Biochemist: The target is a bacterial pyridoxamine 5'-phosphate oxidase N-terminal domain-containing protein.

Target sequence: MNDATRLLGEQQYVELTTFRRNGTPVATPVWIAPDGDDLLIVTVDDTGKTKRLAHTARVELRPCDMRGRVDTDAPRYAARARVERGEAAVARVKKAVGAKYGWWYRALTLFEPVLDRLPGRKVRAAIIVTDVELLES

Starting binder: QFPFSSPRDRILSYLLFFLLFHLYQIYGMSVSIIRLVFRLFVRLTGVEVAEELREDFERWIDMMADDEEDDDERRRRRRR

Predicted structure:
């Protein structure tokens, strides 16, 4: 695991930037968690991030706070991301997030398997972030 | 940043944003539902919403709405 991946994996919140076909950046704060050499994010499938990643794997990341504020001096990272689908991929991310954030996160997600059975619930996917490199700021 | 905010309001704002992250990222709820949750949270708790908190919420929600926008919504705007 390189230093950039380790530093991002230690952040509670990260601004993940994906790109539209015309190159327009779209940035949102996300919970992120490390697993081995990968950084993991859970997201809703078939919208936003997953559609943008279908045409380009390019992403950028910056540390941020809970409200999505990014310090002017915050480092910027370039990376690549892919979408993995299926219950196992999502479970991998939730396990990594739970390990990072502790028992109270697990308590809040205790009923997710029951809620996942409700009609109209959105399908989720994993975003796997790799090849993290610090960009000169 | 809220030197005149009560300790109660600081705790409630933390809980609010944590709930919003959970609803958006984990449950995948829409921006519309998240706006409803914000309004209900304020109404039920009686928290006095500082202008900074409202501005942070609106910025956060705009980021989520832009992220949620897909090609169908953009095509509809172009085809008007």
């Amino acid at each position: 695991m390189n230093d950039a991946t380790r530093l991002l994996g230690e952040q509670q919140y990260v601004e993940l930037t994906t790109f539209r076909r015309n190159g327009t950046p779209v940035a949102t704060p996300v919970w992120i968690a490390p697993d081995g050499d990968d950084l993991l994010i859970v997201t809703v499938d078939d919208t936003g991030k997953t559609k943008r990643l279908a045409h380009t794997a390019r992403v950028e990341l910056r540390p941020c706070d809970m409200r999505g504020r990014v310090d002017t001096d915050a480092p910027r990272y370039a990376a690549r991301a892919r979408v993995e689908r299926g219950e196992a991929a999502v479970a991998r991310v939730k396990k990594a997030v739970g390990a990072k954030y502790g028992w109270w996160y697990r308590a809040l997600t205790l009923f997710e398997p029951v809620l996942d059975r409700l009609p109209g619930r959105k399908v989720r996917a994993a975003i796997i972030v790799t090849d993290v490199e610090l960009l000169e700021s | 940043q809220f030197p005149f905010s009560s300790p109660r309001d600081r705790i409630l704002s933390y809980l609010l944003f944590f709930l919003l992250f959970h609803l958006y990222q984990i449950y995948g709820m829409s921006v519309s539902i998240i706006r409803l949750v914000f309004r209900l949270f304020v109404r039920l708790t009686g928290v006095e919403v500082a202008e900074e908190l409202r501005e942070d919420f609106e910025r956060w929600i705009d980021m989520m709405a832009d992220d949620e926008e897909d090609d169908d919504e953009r095509r509809r705007r172009r085809r008007r």

Structural biologist: Every structure and outcome here reflects a prediction model's view of the interface, not a laboratory measurement.

Biochemist: The first round changes F17P and Y27E in the binder's first helix. Phe17 rests on the target's Met66 and Arg67, Tyr27 on its Glu112 and Leu115. Which way does predicted binding move?

Structural biologist: Nowhere, so the starting design remains the parent sequence, our running best. The pose shifts, and Pro17 keeps only Met66. Glu27 pairs with the target's Arg121 but sits near its like-charged Glu112, so gains and losses may cancel.

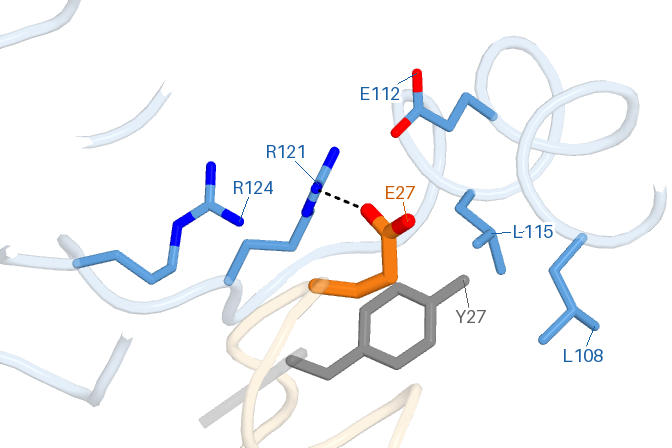
Y27E near the target's Glu112, Leu115 and Arg121, with the old side chain gray, the new one orange and target residues blue. In every panel, a dashed line is a polar contact in that particular model; the text goes by what most predictions agree on, which may be fewer bonds.

Biochemist: Gln25 touches the target's Val30, while Asp56, in the binder's third helix, forms salt bridges with the target's Arg67 and Arg69. Is Q25R with D56K predicted to bind more strongly?

Structural biologist: No, far more weakly, and both are dropped. No reliable placement emerges. A lysine facing those arginines could repel them, but Arg25 may also be responsible.

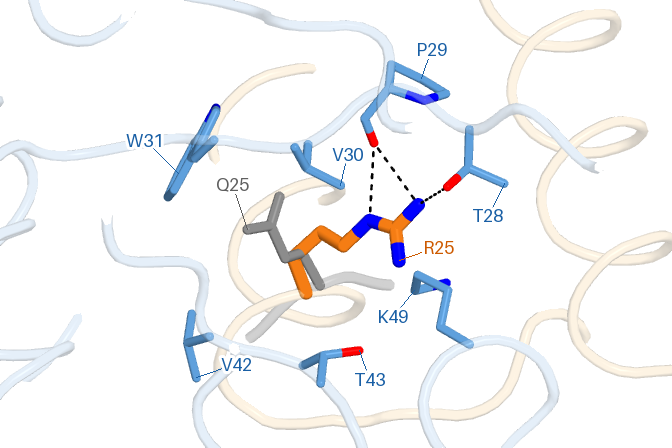
Q25R near the target's Pro29, Val30 and Lys49.

Biochemist: Ile26 lies against the target's Trp31 and Val42, and Met63 against its Thr28. Your predicted verdict on I26E with M63S: tighter, looser or the same?

Structural biologist: Looser; neither stays. Glu26 bonds with the target's Tyr105 and Arg124, but leaves Trp31 and Val42 and approaches the acidic Glu112. Ser63 only grazes Thr28. Lost hydrophobic packing at either position could explain it.

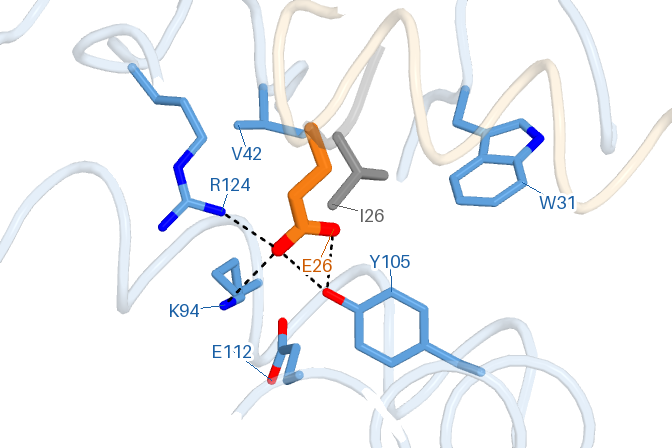
I26E among the target's Trp31, Tyr105, Glu112 and Arg124.

Biochemist: The binder's Asp66 holds the target's Arg20 through a salt bridge and a backbone hydrogen bond. Where does D66A take predicted binding?

Structural biologist: It stays flat, and the parent sequence stands. Alanine keeps the backbone bond, suggesting the salt bridge is dispensable.

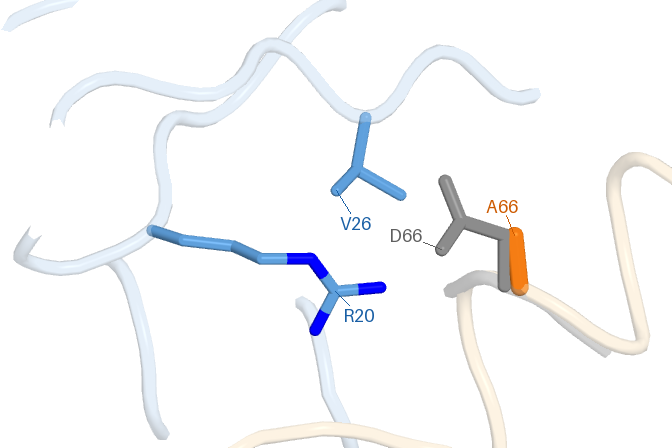
D66A beside the target's Arg20 and Val26.

Biochemist: Phe21 nestles against the target's Tyr13, Pro29, Val30 and Trp31; Tyr24 skims its Val44 and Lys49. Does F21L with Y24N give a stronger predicted binder?

Structural biologist: No, it binds about as well in the model, and neither is kept. Leu21 moves to the target's Met66, and Asn24 has no lasting contact. New contacts between the binder's His22 and the target's Tyr13 may compensate.

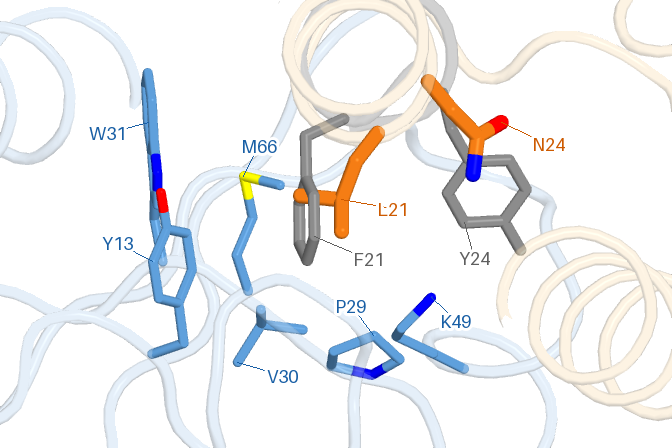
F21L and Y24N near the target's Tyr13, Trp31 and Met66.

Biochemist: Back to Ile26, on the target's Trp31 and Val42. Is I26V predicted to be tighter, looser or the same?

Structural biologist: The same, so isoleucine stays. Valine loses that packing but retains the backbone hydrogen bond to the target's Arg124. Those isoleucine contacts apparently add little, so the earlier I26E and M63S result more likely reflects the charge or the loss of Met63.

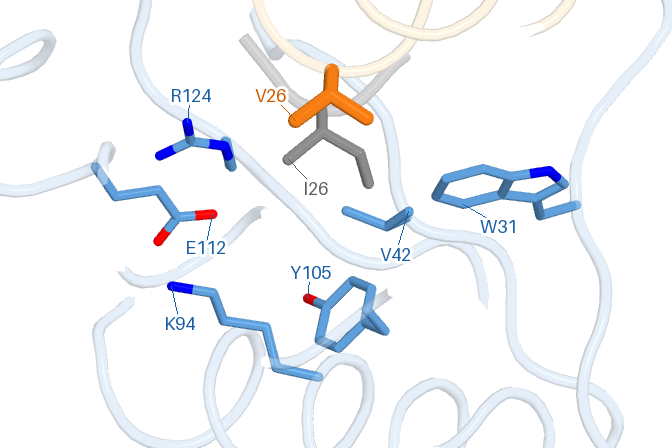
I26V near the target's Trp31, Val42 and Arg124.

Biochemist: His22, in the first helix, touches the target's Trp31, Tyr105 and Leu108. Which direction does predicted binding go with H22T?

Structural biologist: Sharply upward, and H22T enters the parent sequence. Threonine keeps only Leu108, while the binder's Gln25 gains a hydrogen bond to the target's Thr28. A smaller side chain may let the helix settle better, though the contacts alone don't explain so large a gain.

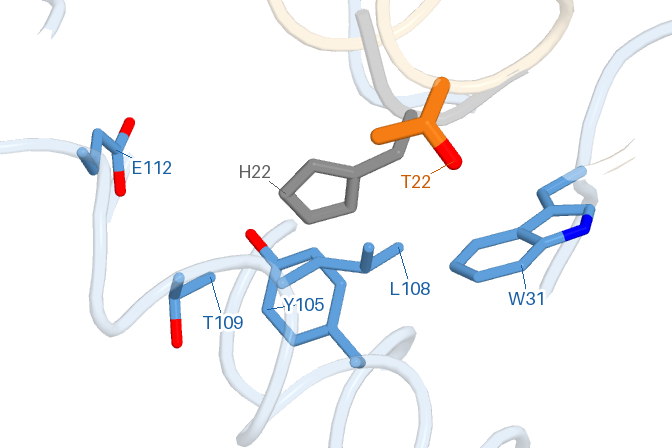
H22T beside the target's Trp31, Tyr105 and Leu108.

Biochemist: Ser13 brushes the target's Arg67, and Asp66 still pairs with its Arg20. Is the S13I, D66W variant stronger in the prediction?

Structural biologist: No, weaker, and it is set aside. Ile13 finds no steady partner. Trp66 keeps the backbone bond and lies on the target's Arg20 and Val26, but the binder's Gln25 loses its bonds to the target's Thr28, Pro29 and Lys49. Added bulk may disturb the fit, though neither change is isolated.

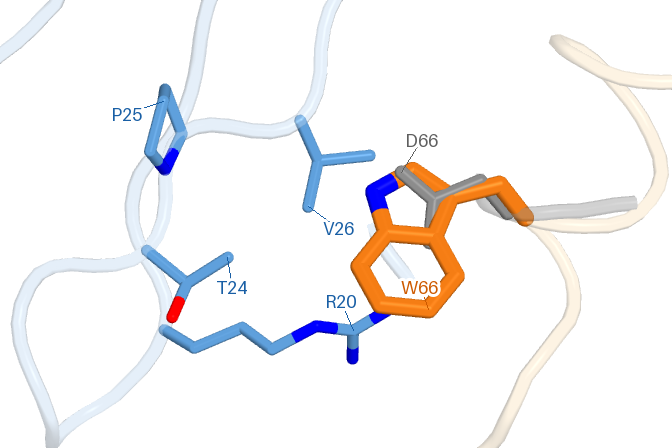
D66W beside the target's Arg20 and Val26.

Biochemist: Ile26 now has just its backbone bond to the target's Arg124. Arg74, in the fourth helix, lies against the target's like-charged Arg20. What is the predicted verdict on I26Y with R74A?

Structural biologist: Tighter, and both join the parent sequence. Tyr26 fills the space around the target's Trp31, Val42 and Arg124 and hydrogen-bonds to its Tyr105 and Glu112, a mixed surface suited to a ring with a polar tip. Ala74 touches Arg20 without the repulsion. Either could account for the gain.

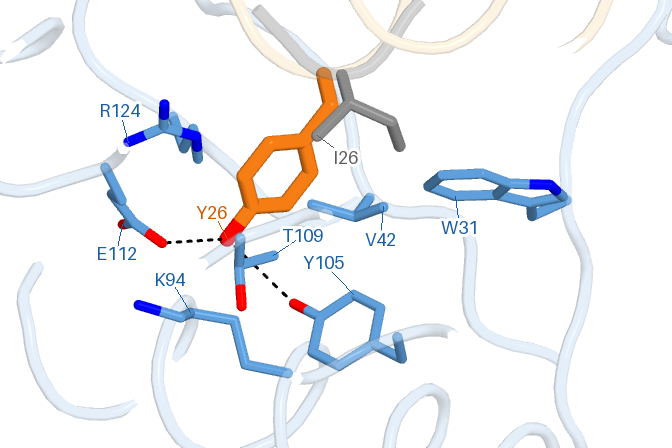
I26Y among the target's Trp31, Val42, Tyr105, Glu112 and Arg124.

Biochemist: Tyr26 holds that site, and Phe21 spans the target's Tyr13, Pro29, Val30, Trp31 and Met66. Which way do F21V and Y26R send predicted binding?

Structural biologist: Steeply downward; both are discarded. Val21 reaches only Trp31. Arg26 pairs with the target's Glu112 but sits near its positive Lys94 and Arg124. Losing both rings while crowding positive charges together probably costs more than the salt bridge returns.

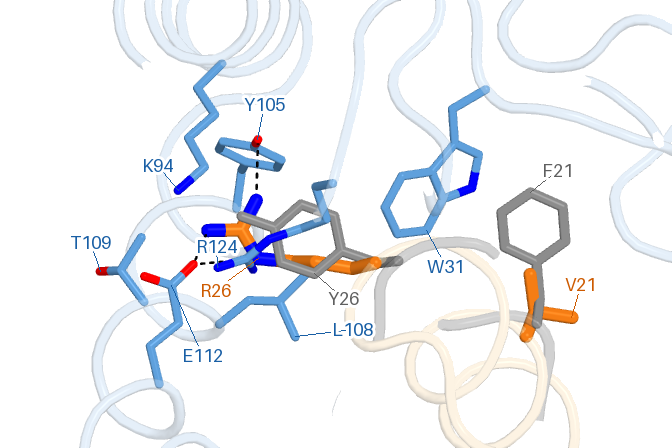
Y26R and F21V near the target's Trp31, Lys94, Glu112 and Arg124.

Biochemist: Tyr27 contacts the target's Leu108, Glu112 and Leu115. Glu69, in a binder loop, has a salt bridge and a backbone bond to the target's Arg20. Are Y27R and E69Y predicted to strengthen binding?

Structural biologist: No, it is about level, and the parent sequence holds. Arg27 hydrogen-bonds to the target's backbone around Leu115 and Gly120, perhaps replacing what tyrosine offers. Tyr69 keeps the backbone bond without the salt bridge.

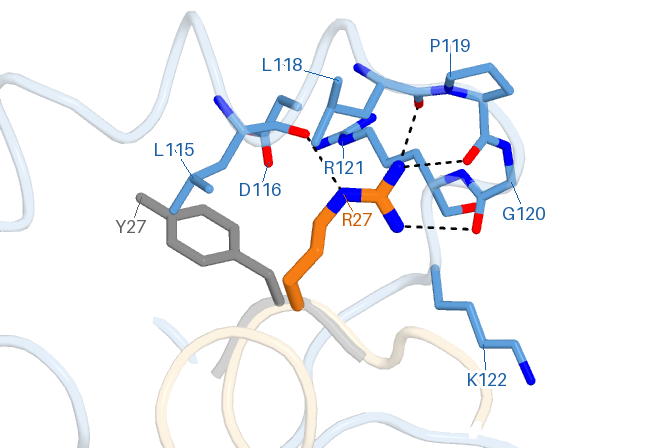
Y27R near the target's Leu115, Leu118, Gly120 and Arg121.

Biochemist: Asp66 grips the target's Arg20, and Asp71, in the fourth helix, forms salt bridges with its Arg20 and Arg21. For D66S with D71Y, is the prediction tighter, looser or the same?

Structural biologist: Much looser; neither is retained. Ser66 loses even the backbone bond, and Tyr71 lies on the target's Asp46 and Thr47 instead. Releasing that arginine patch is the likely cost. Since alanine is tolerated at 66, I suspect Asp71 matters, but it is never changed alone.

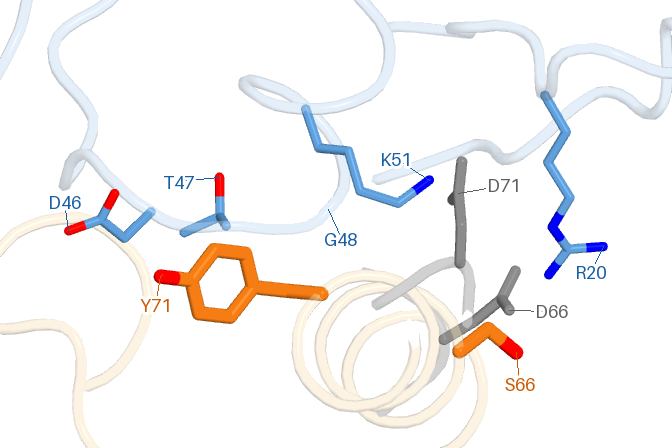
D71Y and D66S near the target's Arg20, Asp46 and Thr47, with the old binder laid onto the new pose.

Biochemist: Gln25 hydrogen-bonds to the target's Lys49 and Pro29 backbone, and Glu69 still pairs with its Arg20. Where does predicted binding head with Q25N and E69M?

Structural biologist: Upward, and the parent sequence takes both. The shorter Asn25 keeps only the Pro29 bond, and Met69 only the backbone bond to Arg20. The binder's Phe18 regains the target's Trp104, which might help, but the contacts don't clearly explain the gain or say which change supplies it.

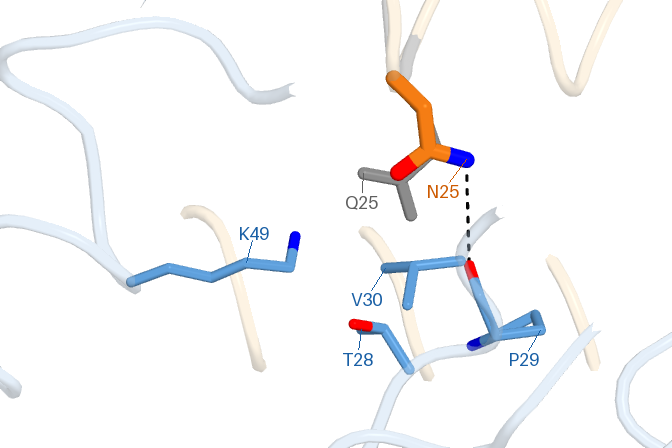
Q25N beside the target's Pro29 and Lys49.

Biochemist: Asp66 retains its salt bridge and backbone bond to the target's Arg20. Is D66P a stronger predicted binder?

Structural biologist: No, far weaker, so aspartate stays. Pro66 loses Arg20 and only grazes the target's Val26, while the binder's Met63 and Asp67 lose packing against the target's Thr28 and Lys49. Proline lacks an amide hydrogen and strains helices, so the damage probably comes through the backbone, which alanine preserves.

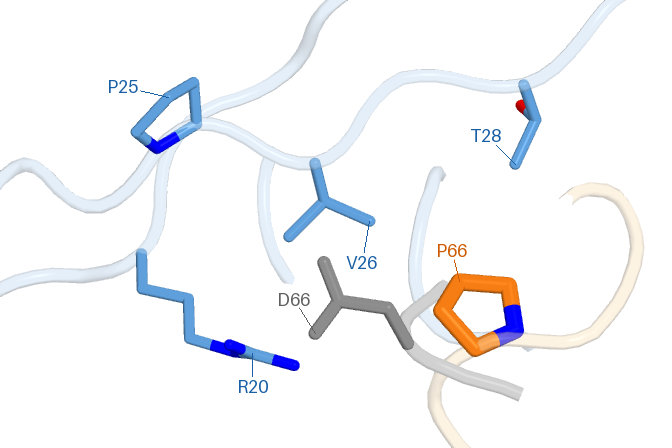
D66P near the target's Arg20, Val26 and Thr28.

Biochemist: Neither Leu15, in the first helix, nor Asp72, in the fourth, steadily touches the target. Your predicted verdict on L15I with D72E?

Structural biologist: The same, and neither is adopted. The new residues also make no lasting contact, as one might expect of conservative changes outside the interface.

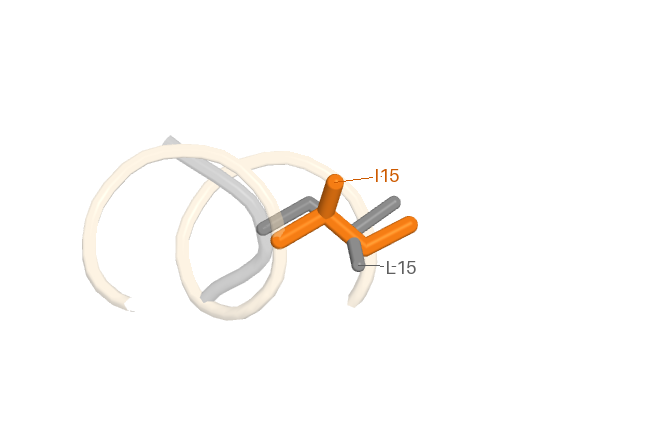
L15I, with no target residue close enough to draw.

Biochemist: Tyr27 now only skims the target's Val44, Leu115, Lys122 and Arg124. How does predicted binding move with Y27F?

Structural biologist: It stays flat, so tyrosine remains. Phe27 settles against the target's Leu108, Glu112 and Leu115 without benefit. Together with the glutamate and arginine variants, this suggests a permissive position.

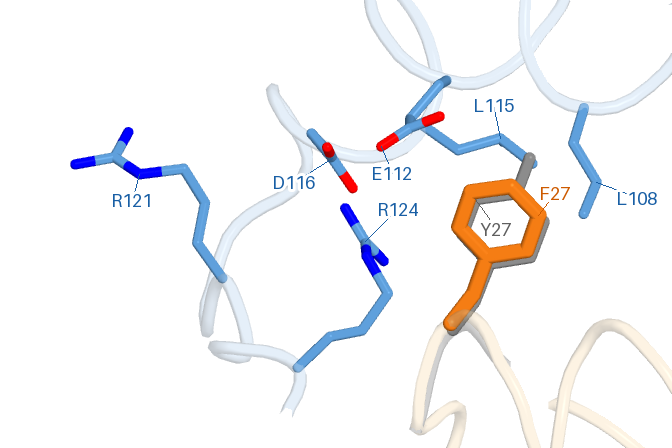
Y27F beside the target's Leu108, Glu112 and Leu115.

Biochemist: Which design is best overall?

Structural biologist: The one carrying H22T, Q25N, I26Y, E69M and R74A. It has a confidently modelled interface and is predicted to bind far better than the start.

Final binder: QFPFSSPRDRILSYLLFFLLFTLYNYYGMSVSIIRLVFRLFVRLTGVEVAEELREDFERWIDMMADDEMDDDEARRRRRR

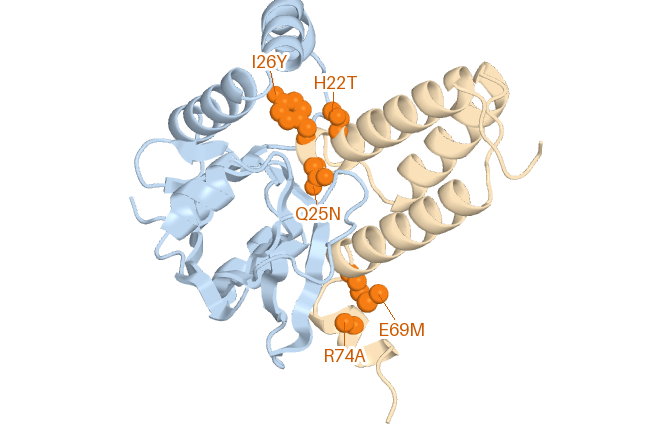
The final complex, target pale blue and binder pale orange, with side chains that differ from the start as orange spheres.

Biochemist: So what does this target want from a binder?

Structural biologist: The predictions favor a hydrophobic face on the first helix, with Tyr14, Phe17, Phe18 and Phe21 covering the target's Met66 and Trp31 region, although leucine at 21 is tolerated alongside Y24N. The clearest single gain is a small threonine at 22. Asparagine at 25, tyrosine at 26, methionine at 69 and alanine at 74 are favored too, but only as members of pairs.

Further along, the modelled interface sets Met63 and Met64 on the target's Thr28, and acids against its basic patches: Asp56 at Arg67 and Arg69, Asp67 at Lys49 and Arg52, and Asp71 at Arg20. Positions 66 and 69 seem to need their backbone bonds to Arg20 more than their charge, and 27 is forgiving.

The predictions argue most clearly against proline at 66. On the evidence of paired changes, they also disfavor either charge at 26, making 25 and 56 positive, shrinking both 21 and 26's rings away, tryptophan at 66, and removing the acids at 66 and 71 together.